# Tuning an antibody Fv against an archaeal ASCH domain

The target is an ASCH domain-containing protein from Candidatus Bathyarchaeota archaeon.

Target sequence: MPLFMVKKEAFDSCRFGKRDVDLRAVKPQWKNSKVGDIATIQCGRNLLRKRITKVHRGSLARIFKDVNYKRIFPEASTVFEAVRATRELYPDADEFMAFELEDII

Starting Fv, numbered sequentially along the heavy (H:) and light (L:) chains: VH: QVQLQQSGAELAKPGASVNLSCKASGYTFTDSLIHWVKQRPGQGLEWIGYILVEFDNTSYNQQFKDKATLTADKSSSTAYMQLSRLTYEDSSVYYCARDPFGEPLPAWGLTVWGTGTTVTVSS VL: DVLMTQIPLSLPVSLGDQASISCRSSQNLQRYNSPIYLEWYLQKPGQSPKLLIYKVSNRASGVPDRFSGSGSGTDFTLKISRVEAEDLGVYYCFQGTYSPYTFGSGTKLEIK

Folding the sequences together gives this model.
Amino acid sequence: MPLFMVKKEAFDSCRFGKRDVDLRAVKPQWKNSKVGDIATIQCGRNLLRKRITKVHRGSLARIFKDVNYKRIFPEASTVFEAVRATRELYPDADEFMAFELEDII
Amino acid sequence: QVQLQQSGAELAKPGASVNLSCKASGYTFTDSLIHWVKQRPGQGLEWIGYILVEFDNTSYNQQFKDKATLTADKSSSTAYMQLSRLTYEDSSVYYCARDPFGEPLPAWGLTVWGTGTTVTVSS
Amino acid sequence: DVLMTQIPLSLPVSLGDQASISCRSSQNLQRYNSPIYLEWYLQKPGQSPKLLIYKVSNRASGVPDRFSGSGSGTDFTLKISRVEAEDLGVYYCFQGTYSPYTFGSGTKLEIK
């Protein structure tokens, strides 16, 4: 099960349903995650569990062509702002994964 | 060498339209935003808008929304700005500028500027 | 829209002087956990603008270390420790935090 460590603002957005896609640079700890897997979203001691419903992989441009950027960065007003936020987190990465998430019933 | 080559000076009459070009070389064209900036003679800089080339996605300063139309042609690595219904107030130098997008880069902002295209609107 | 106010509008100097240019935004440029996208550009006579400083304090590639940027919130400063002839021209601050993105009015650095 992938573990997605996030900051408080991202955790709260995910908790309240404003953020339902998690974007990561490709790394061993989640590169094999697949549809149906249960992901854990963590901020400090707080946990959320979500089901992965779709996996996107590719360049940042490809990801934002396929996924509405507000689902990842609800505070962004343009896709350009979402790209900049991603580049601040991952200045050197050239390949990314996006995990669409839903509540577990 | 990342370069932005802008088209030559334009002379137009009031009410006409012009199409300004900005040809990119030295990088993958789809990996950047192209911004457009206006500078009236002896005046400061005004941001017009940008185009995200891969997505044909645009954002405009509201003051230019009904004046400027931004497009790009991936096959020729060229960004365009059409200025419509020209008035004397549109007489300016217009710059295109590259903002890195989607690439690992050590710097941010408008890192490369074109040489500018002068548009003169006169009777 | 964010208004960017520069002070002074004209800054006469002698070569070798220290110069300081102020830029104030009409609203706080800190947006949640994002960096402040405050930039400085120099436009020399007859040339296109060139990036000097990005994200308040980071020098662009090839920019001498006599240029430094600082500030937070609404107040930002560009300093030049020893002005050289190649530094003359018009300096613009720029905010890329809130669309529409906006330039300051400019500060002309010129010889006394």
């Amino acid at each position: 099960m992938p573990l997605f460590m996030v900051k408080k603002e991202a955790f709260d957005s995910c908790r309240f349903g404003k953020r339902d896609v998690d974007l990561r640079a490709v790394k061993p700890q989640w590169k094999n995650s697949k549809v149906g897997d249960i992901a854990t979203i963590q901020c400090g001691r707080n946990l959320l569990r979500k089901r992965i419903t779709k996996v996107h992989r590719g360049s940042l441009a490809r990801i934002f062509k396929d996924v509405n950027y507000k689902r990842i960065f609800p505070e962004a007003s343009t896709v350009f702002e979402a790209v900049r936020a991603t580049r601040e987190l991952y200045p050197d990465a050239d390949e990314f994964m996006a995990f669409e998430l839903e509540d577990i019933i | 060498q990342v370069q932005l080559q802008q088209s030559g000076a334009e002379l137009a009459k009031p009410g006409a339209s012009v199409n300004l070009s900005c040809k990119a070389s030295g990088y993958t064209f789809t990996d950047s935003l192209i911004h457009w900036v206006k500078q009236r003679p002896g005046q400061g800089l005004e941001w017009i808008g940008y185009i995200l080339v891969e997505f044909d996605n645009t954002s405009y300063n509201q003051q230019f929304k009904d004046k400027a139309t931004l497009t790009a042609d991936k096959s020729s690595s060229t960004a365009y700005m059409q200025l419509s219904r020209l008035t004397y107030e549109d007489s300016s130098v217009y710059y295109c500028a590259r903002d890195p997008f989607g690439e690992p880069l050590p710097a941010w902002g408008l890192t490369v500027w074109g040489t500018g295209t002068t548009v003169t609107v006169s009777s | 829209d964010v208004l960017m106010t520069q002070i002074p509008l004209s800054l006469p100097v002698s070569l070798g002087d220290q110069a300081s240019i102020s830029c104030r935004s009409s609203q706080n440029l800190q947006r949640y956990n994002s960096p402040i996208y405050l930039e400085w550009y120099l436009q020399k006579p007859g040339q296109s603008p060139k990036l000097l400083i990005y994200k308040v304090s980071n020098r662009a590639s090839g920019v001498p270390d006599r240029f430094s940027g600082s500030g937070s919130g609404t107040d930002f400063t560009l300093k030049i420790s020893r002005v050289e002839a190649e530094d003359l021209g018009v300096y613009y601050c720029f905010q890329g935090t809130y669309s529409p993105y906006t330039f300051g009015s400019g500060t002309k650095l010129e010889i006394k």

Every structure and outcome here is computed rather than measured, so real binding may differ.

## Trial 1

H:p.Leu33Tyr: binding is predicted to deteriorate versus the starting design, our current lead. H:Leu33, in CDR-H1, rests against Phe80 on a target helix. With tyrosine there, no reliable binding mode emerges. A longer, rigid ring may not fit where leucine does, so leucine stays.

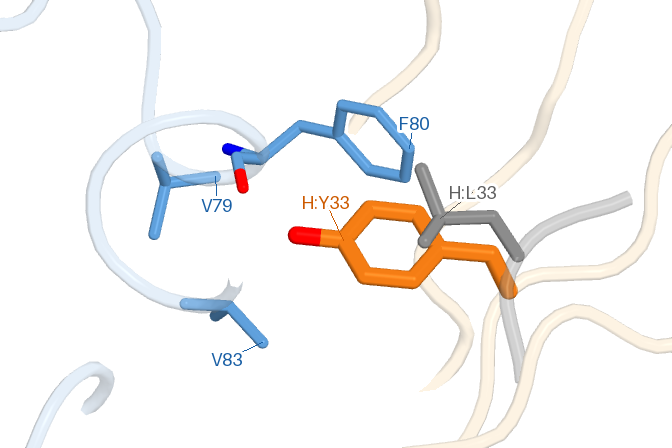
H:p.Leu33Tyr beside target Val79, Phe80 and Val83, with the old side chain gray, the new one orange and target residues blue. Dashes in these pictures mark polar contacts in a single prediction; the discussion ignores those that don't recur across predictions.

## Trial 2

With H:p.Asn57Gln and L:p.Asn33Thr in place, the target is predicted to be engaged about as well as by the current lead. In CDR-H2, either amide at H:57 only grazes target Val79. In CDR-L1, L:Asn33 hydrogen-bonds to target Glu9, whereas threonine hardly reaches it. That bond looks dispensable, perhaps because water is an equally good partner. Neither change is kept.

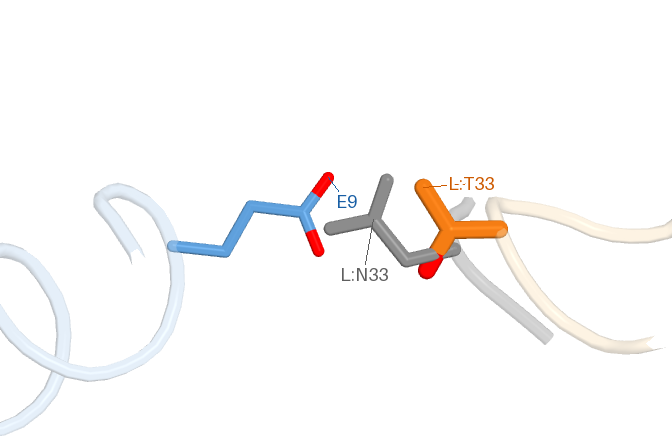
L:p.Asn33Thr beside target Glu9.

## Trial 3

As for L:p.Arg31Glu with L:p.Tyr32Gly, the binder ends up with worse predicted binding. In the lead's CDR-L1, L:Arg31 forms a salt bridge with target Glu81 and a hydrogen bond to the backbone of target Glu75, while L:Tyr32 leans on Glu75.

The variant cannot be placed with confidence. Putting an acid near these glutamates could cause repulsion, and glycine removes a packing surface and may loosen the loop. Either could be responsible, and both are dropped.

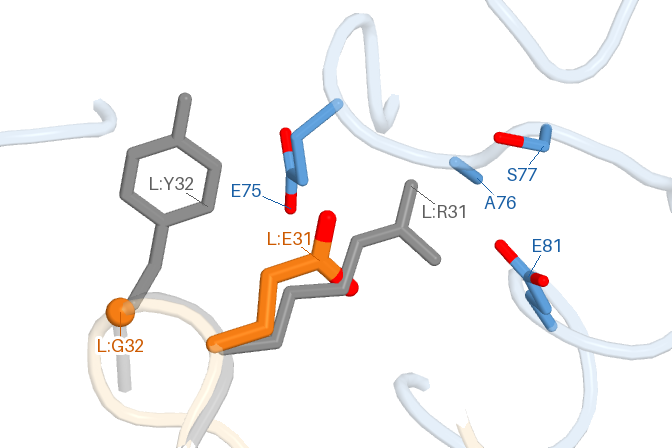
L:p.Arg31Glu and L:p.Tyr32Gly laid onto the earlier design's pose, near target Glu75, Ala76, Ser77 and Glu81.

## Trial 4

The CDR-L1 change L:p.Tyr37Ile is predicted to weaken binding to the target. L:Tyr37 does double duty, lying against target Arg84 and hydrogen-bonding to target Glu88. Isoleucine has neither a flat ring nor a hydroxyl, which may be why the variant finds no convincing pose. Tyrosine stays.

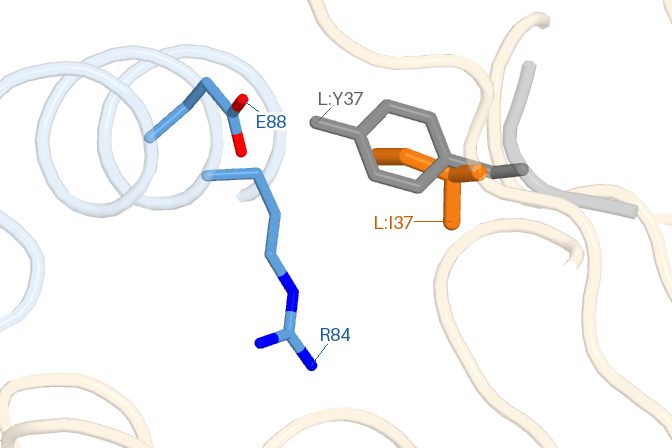
L:p.Tyr37Ile beside target Arg84 and Glu88.

## Trial 5

L:p.Pro35His: modelled binding falls below that of the current lead. L:Pro35, also in CDR-L1, sits against target Glu88. Histidine could in principle hydrogen-bond to that acid, but the resulting complex is too uncertain to interpret. Proline's compact ring and its restraint on the backbone may matter more, and it is retained.

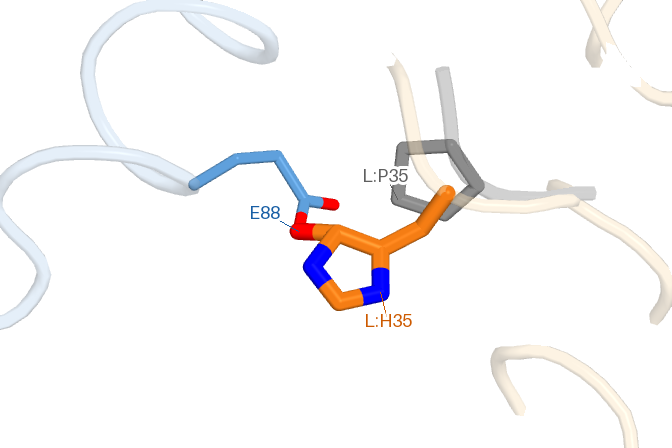
L:p.Pro35His beside target Glu88.

## Trial 6

With H:p.Leu105His in place, the target is predicted to be engaged far better than by the current lead. H:Leu105, in CDR-H3, only brushes Pro91 in a target loop, and histidine just brushes Pro91 and Asp92.

Packing shifts elsewhere. H:Phe55 trades target Lys65 for Leu60 and Val83, and H:Asn57 settles onto target Val79. Meanwhile H:Asp99 lets go of target Phe80, and H:Phe101 of target Ala61. A polar residue may suit this peripheral spot, but the contacts do not explain so large a gain. This variant becomes the current lead.

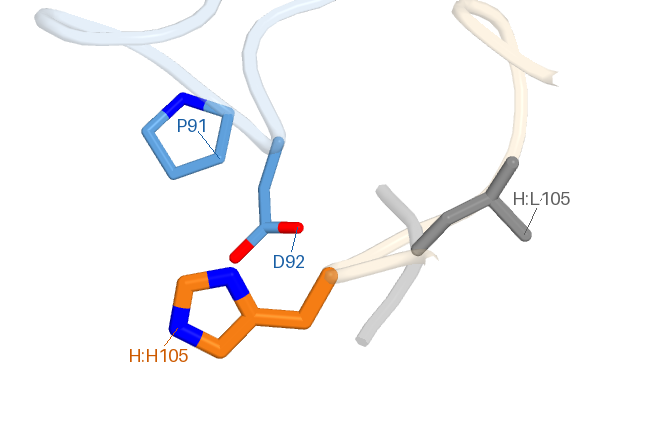
H:p.Leu105His near target Pro91 and Asp92, with the old binder laid onto the new pose.

## Trial 7

As for H:p.Asn57Phe with L:p.Tyr101Trp, the binder ends up with far worse predicted binding. In the lead, H:Asn57 touches target Val79. L:Tyr101, in CDR-L3, packs against target Phe80 and hydrogen-bonds to target Thr78 and Glu81.

No dependable pose is found for the variant. Both changes add bulk around the same stretch of target, and tryptophan also gives up the hydroxyl. Crowding is plausible, though neither change can be singled out. Both are discarded.

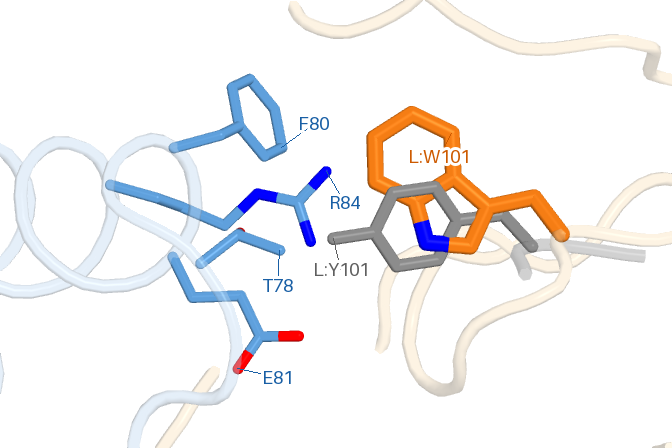
L:p.Tyr101Trp beside target Thr78, Phe80, Glu81 and Arg84.

## Trial 8

The CDR-L3 change L:p.Tyr101Lys is expected to weaken binding. Lysine still touches target Phe80, but it loses the hydrogen bonds to target Thr78 and Glu81 and brings a positive charge close to target Arg84. H:Tyr50 also loses a hydrogen bond to the Phe80 backbone, while H:Pro104 gains contact with target Asp92.

Touching Phe80 is apparently not enough: the site seems to suit a neutral ring with a polar tip. Tyrosine stays.

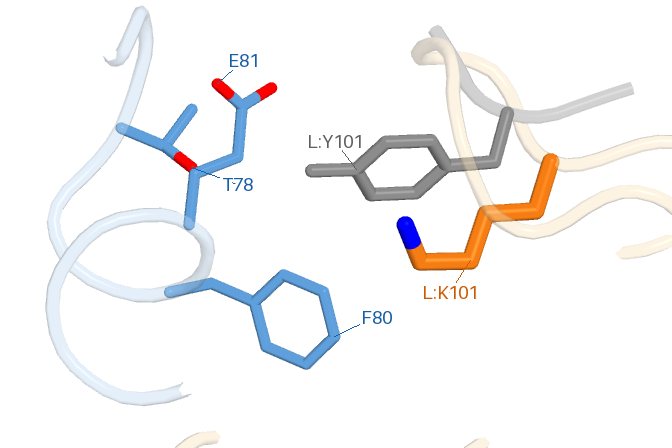
L:p.Tyr101Lys beside target Thr78, Phe80 and Glu81.

## Trial 9

H:p.Leu52Phe with H:p.Gly102Leu: predicted binding improves over the current lead. In CDR-H2, H:Leu52 only skims target Val79 and Phe80, while phenylalanine covers both and reaches Val83. In CDR-H3, H:Gly102 has no lasting contact, while leucine meets target Leu60 and hydrogen-bonds through its backbone to target Arg87.

H:His35 also picks up target Phe80, and the H:Glu103 backbone bonds to Arg87, though H:Phe55 slips from Leu60 and Val83 back to target Lys65. Fuller coverage of nonpolar surface is a likely explanation, but the credit belongs to the pair. Both changes enter the current lead.

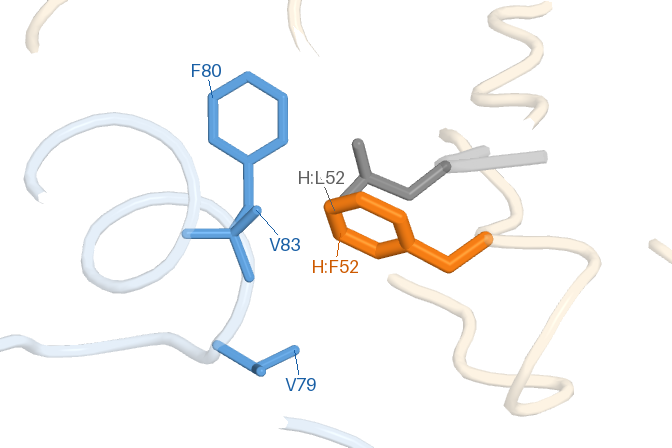
H:p.Leu52Phe beside target Val79, Phe80 and Val83.

## Trial 10

With H:p.Pro104Gln and L:p.Gly96Ser in place, modelled binding matches the current lead's fairly closely. In CDR-H3, H:Pro104 rests on target Asp92. Glutamine bonds to that residue's backbone and extends along Ala93 and Asp94. In CDR-L3, serine keeps the backbone hydrogen bond from L:Gly96 to target Arg84, adds a side-chain one and touches target Phe80.

H:Tyr50 gains contacts too, but H:Phe52 loses target Phe80 and Val83, and H:Phe55 loses target Val79. The new polar contacts may merely offset lost nonpolar packing. Neither change is carried forward.

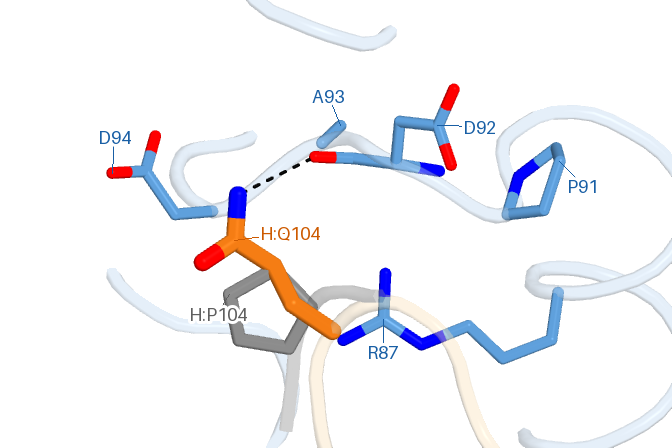
H:p.Pro104Gln beside target Arg87, Pro91, Asp92, Ala93 and Asp94.

## Trial 11

As for L:p.Tyr37Glu, the binder is predicted to end up binding far worse. L:Tyr37 lies against target Arg84 and Glu88 and hydrogen-bonds to the latter. Glutamate makes no stable target contact. The whole pose shifts, with H:Phe52 leaving target Phe80 and Val83, and H:Glu54 leaving target Ala61.

An acid might seem a good partner for Arg84, but it would also face Glu88. Like isoleucine, it lacks the ring and hydroxyl that appear to suit this spot. The lead is unchanged.

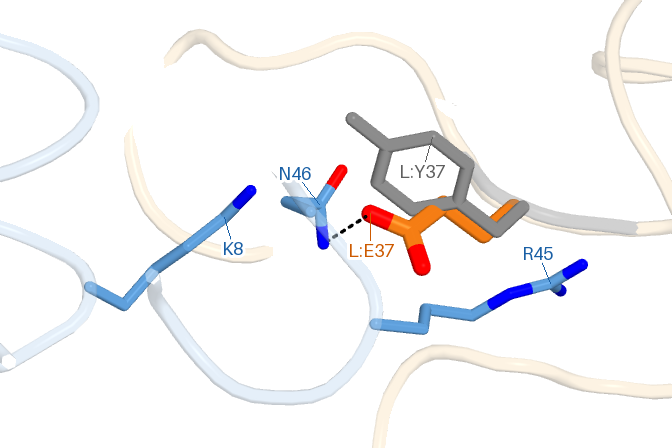
L:p.Tyr37Glu with target Lys8, Arg45 and Asn46, the old binder laid onto the new pose.

## Trial 12

The CDR-H2 changes H:p.Tyr50Met and H:p.Phe52Val are predicted to weaken binding. Methionine preserves the contact that H:Tyr50 makes with target Phe80. Valine at H:52, however, reaches only target Val79, giving up Phe80 and Val83.

New contacts from H:Ser59 and L:Tyr101 to target Thr78 do not make up the difference. The result fits a preference for a large side chain at H:52, although losing the H:50 ring may also count. Both aromatics stay.

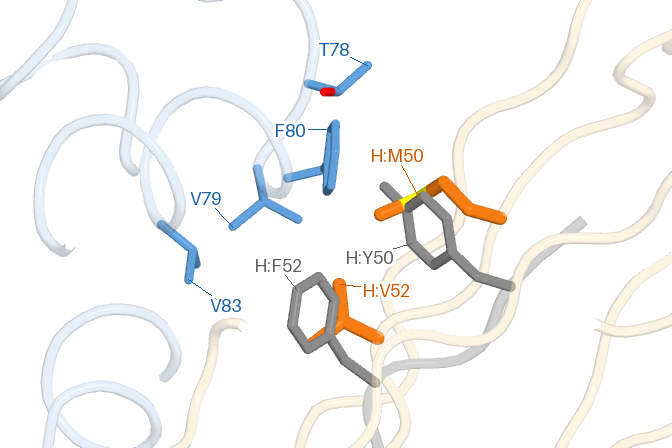
H:p.Tyr50Met and H:p.Phe52Val beside target Thr78, Val79, Phe80 and Val83.

## Trial 13

L:p.Tyr37Trp with L:p.Thr97Trp: computed binding deteriorates sharply versus the current lead. L:Tyr37 normally engages target Arg84 and Glu88, while L:Thr97, in CDR-L3, only grazes target Glu81 and Arg84.

The variant has no trustworthy pose. Two indoles may overfill the space around Arg84, and tyrosine's hydroxyl is gone again. The changes cannot be judged separately, and neither is kept.

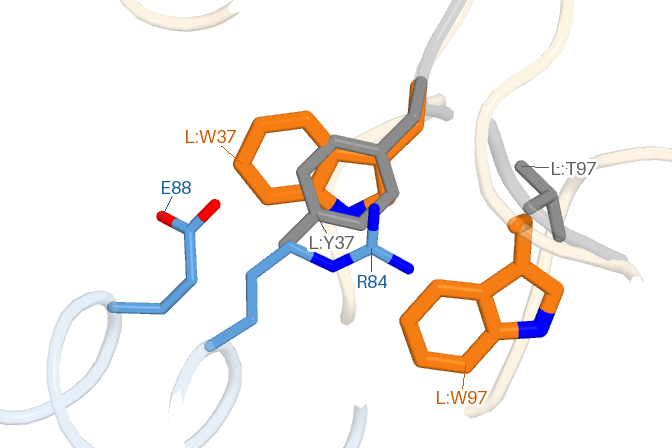
L:p.Tyr37Trp and L:p.Thr97Trp laid onto the earlier design's pose, near target Arg84 and Glu88.

## Trial 14

With L:p.Arg31Pro in place, the target is predicted to be engaged about as well as before. The salt bridge from L:Arg31 to target Glu81 disappears, and proline makes no lasting contact. Elsewhere H:Glu54 gains a salt bridge to target Lys65, while H:His35 and H:Phe101 lose some packing.

The arginine thus looks replaceable. This suggests that trial 3 suffered from the added negative charge or the loss of L:Tyr32, more than from the missing salt bridge. The lead keeps arginine.

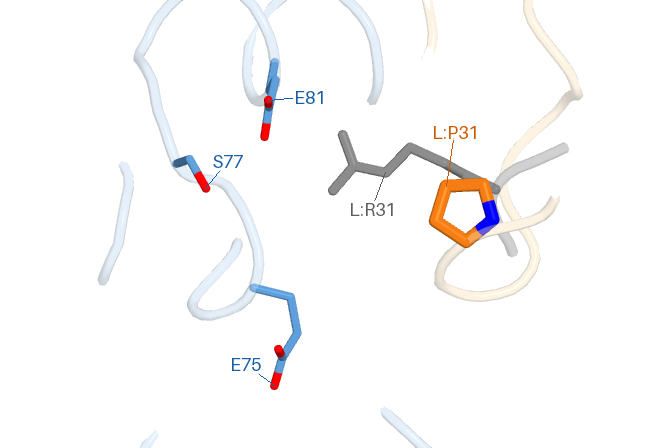
L:p.Arg31Pro near target Glu75, Ser77 and Glu81.

## Trial 15

As for H:p.Asp99Met with H:p.Glu103Asp, the binder ends up with better predicted binding. Both sit in CDR-H3. H:Asp99 scarcely touches target Phe80, whereas methionine packs against it. At H:103, the shorter acid keeps the backbone hydrogen bond to target Arg87.

H:Glu54 gains a salt bridge to target Lys65 and H:Phe55 regains target Val83, while H:His35 and H:Phe101 release Phe80. Replacing a charge with a flexible nonpolar chain beside an aromatic ring is a plausible source of the gain, but neither change is tested alone. Both are kept.

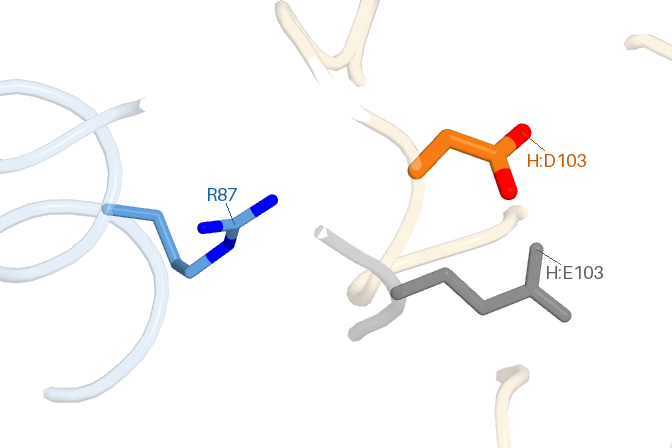
H:p.Glu103Asp beside target Arg87, with the old binder laid onto the new pose.

## The final design

The trial 15 variant is the best overall, with a confidently modelled interface and far better predicted binding than the start. It carries H:p.Leu52Phe, H:p.Asp99Met, H:p.Gly102Leu, H:p.Glu103Asp and H:p.Leu105His, and its light chain is unchanged.

Final sequence: VH: QVQLQQSGAELAKPGASVNLSCKASGYTFTDSLIHWVKQRPGQGLEWIGYIFVEFDNTSYNQQFKDKATLTADKSSSTAYMQLSRLTYEDSSVYYCARMPFLDPHPAWGLTVWGTGTTVTVSS VL: DVLMTQIPLSLPVSLGDQASISCRSSQNLQRYNSPIYLEWYLQKPGQSPKLLIYKVSNRASGVPDRFSGSGSGTDFTLKISRVEAEDLGVYYCFQGTYSPYTFGSGTKLEIK

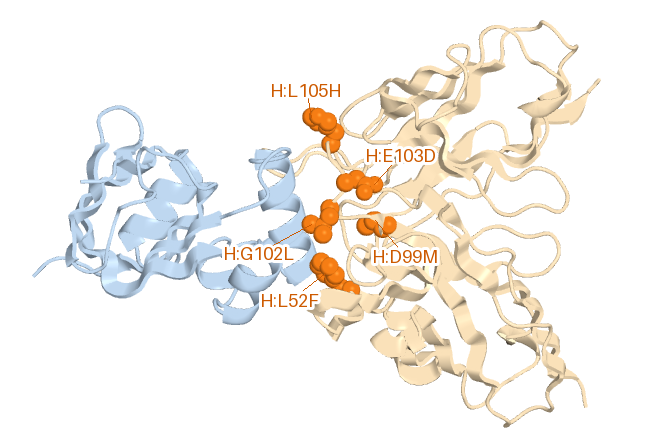
The whole final complex, with the target pale blue, the binder pale orange and side chains that differ from the start as orange spheres.

## What this target wants

The predictions favor close nonpolar packing around target Val79, Phe80 and Val83. That means leucine at H:33, aromatics at H:50, H:52, H:55, H:101 and L:101, and probably methionine at H:99. H:Trp108 links this patch to target Arg84, Arg87 and Glu88, though it is never varied.

For those charged target residues, the models favor a mix of rings and hydrogen bonds. Arg87 takes backbone bonds from H:101 through H:103, and Arg84 takes one from L:Gly96. L:Tyr37 spans Arg84 and Glu88, with L:Pro35 and L:Lys55 also meeting Glu88. At the periphery, histidine is strongly preferred to leucine at H:105, while the polar contacts of L:Arg31 and L:Asn33 appear optional.

The predictions argue against replacing L:Tyr37, L:Tyr101 or L:Pro35, against tyrosine at H:33 and, less certainly, against shrinking H:52. They also disfavor placing like charges beside target Arg84 or Glu88, and adding large rings in pairs around this already closely packed site.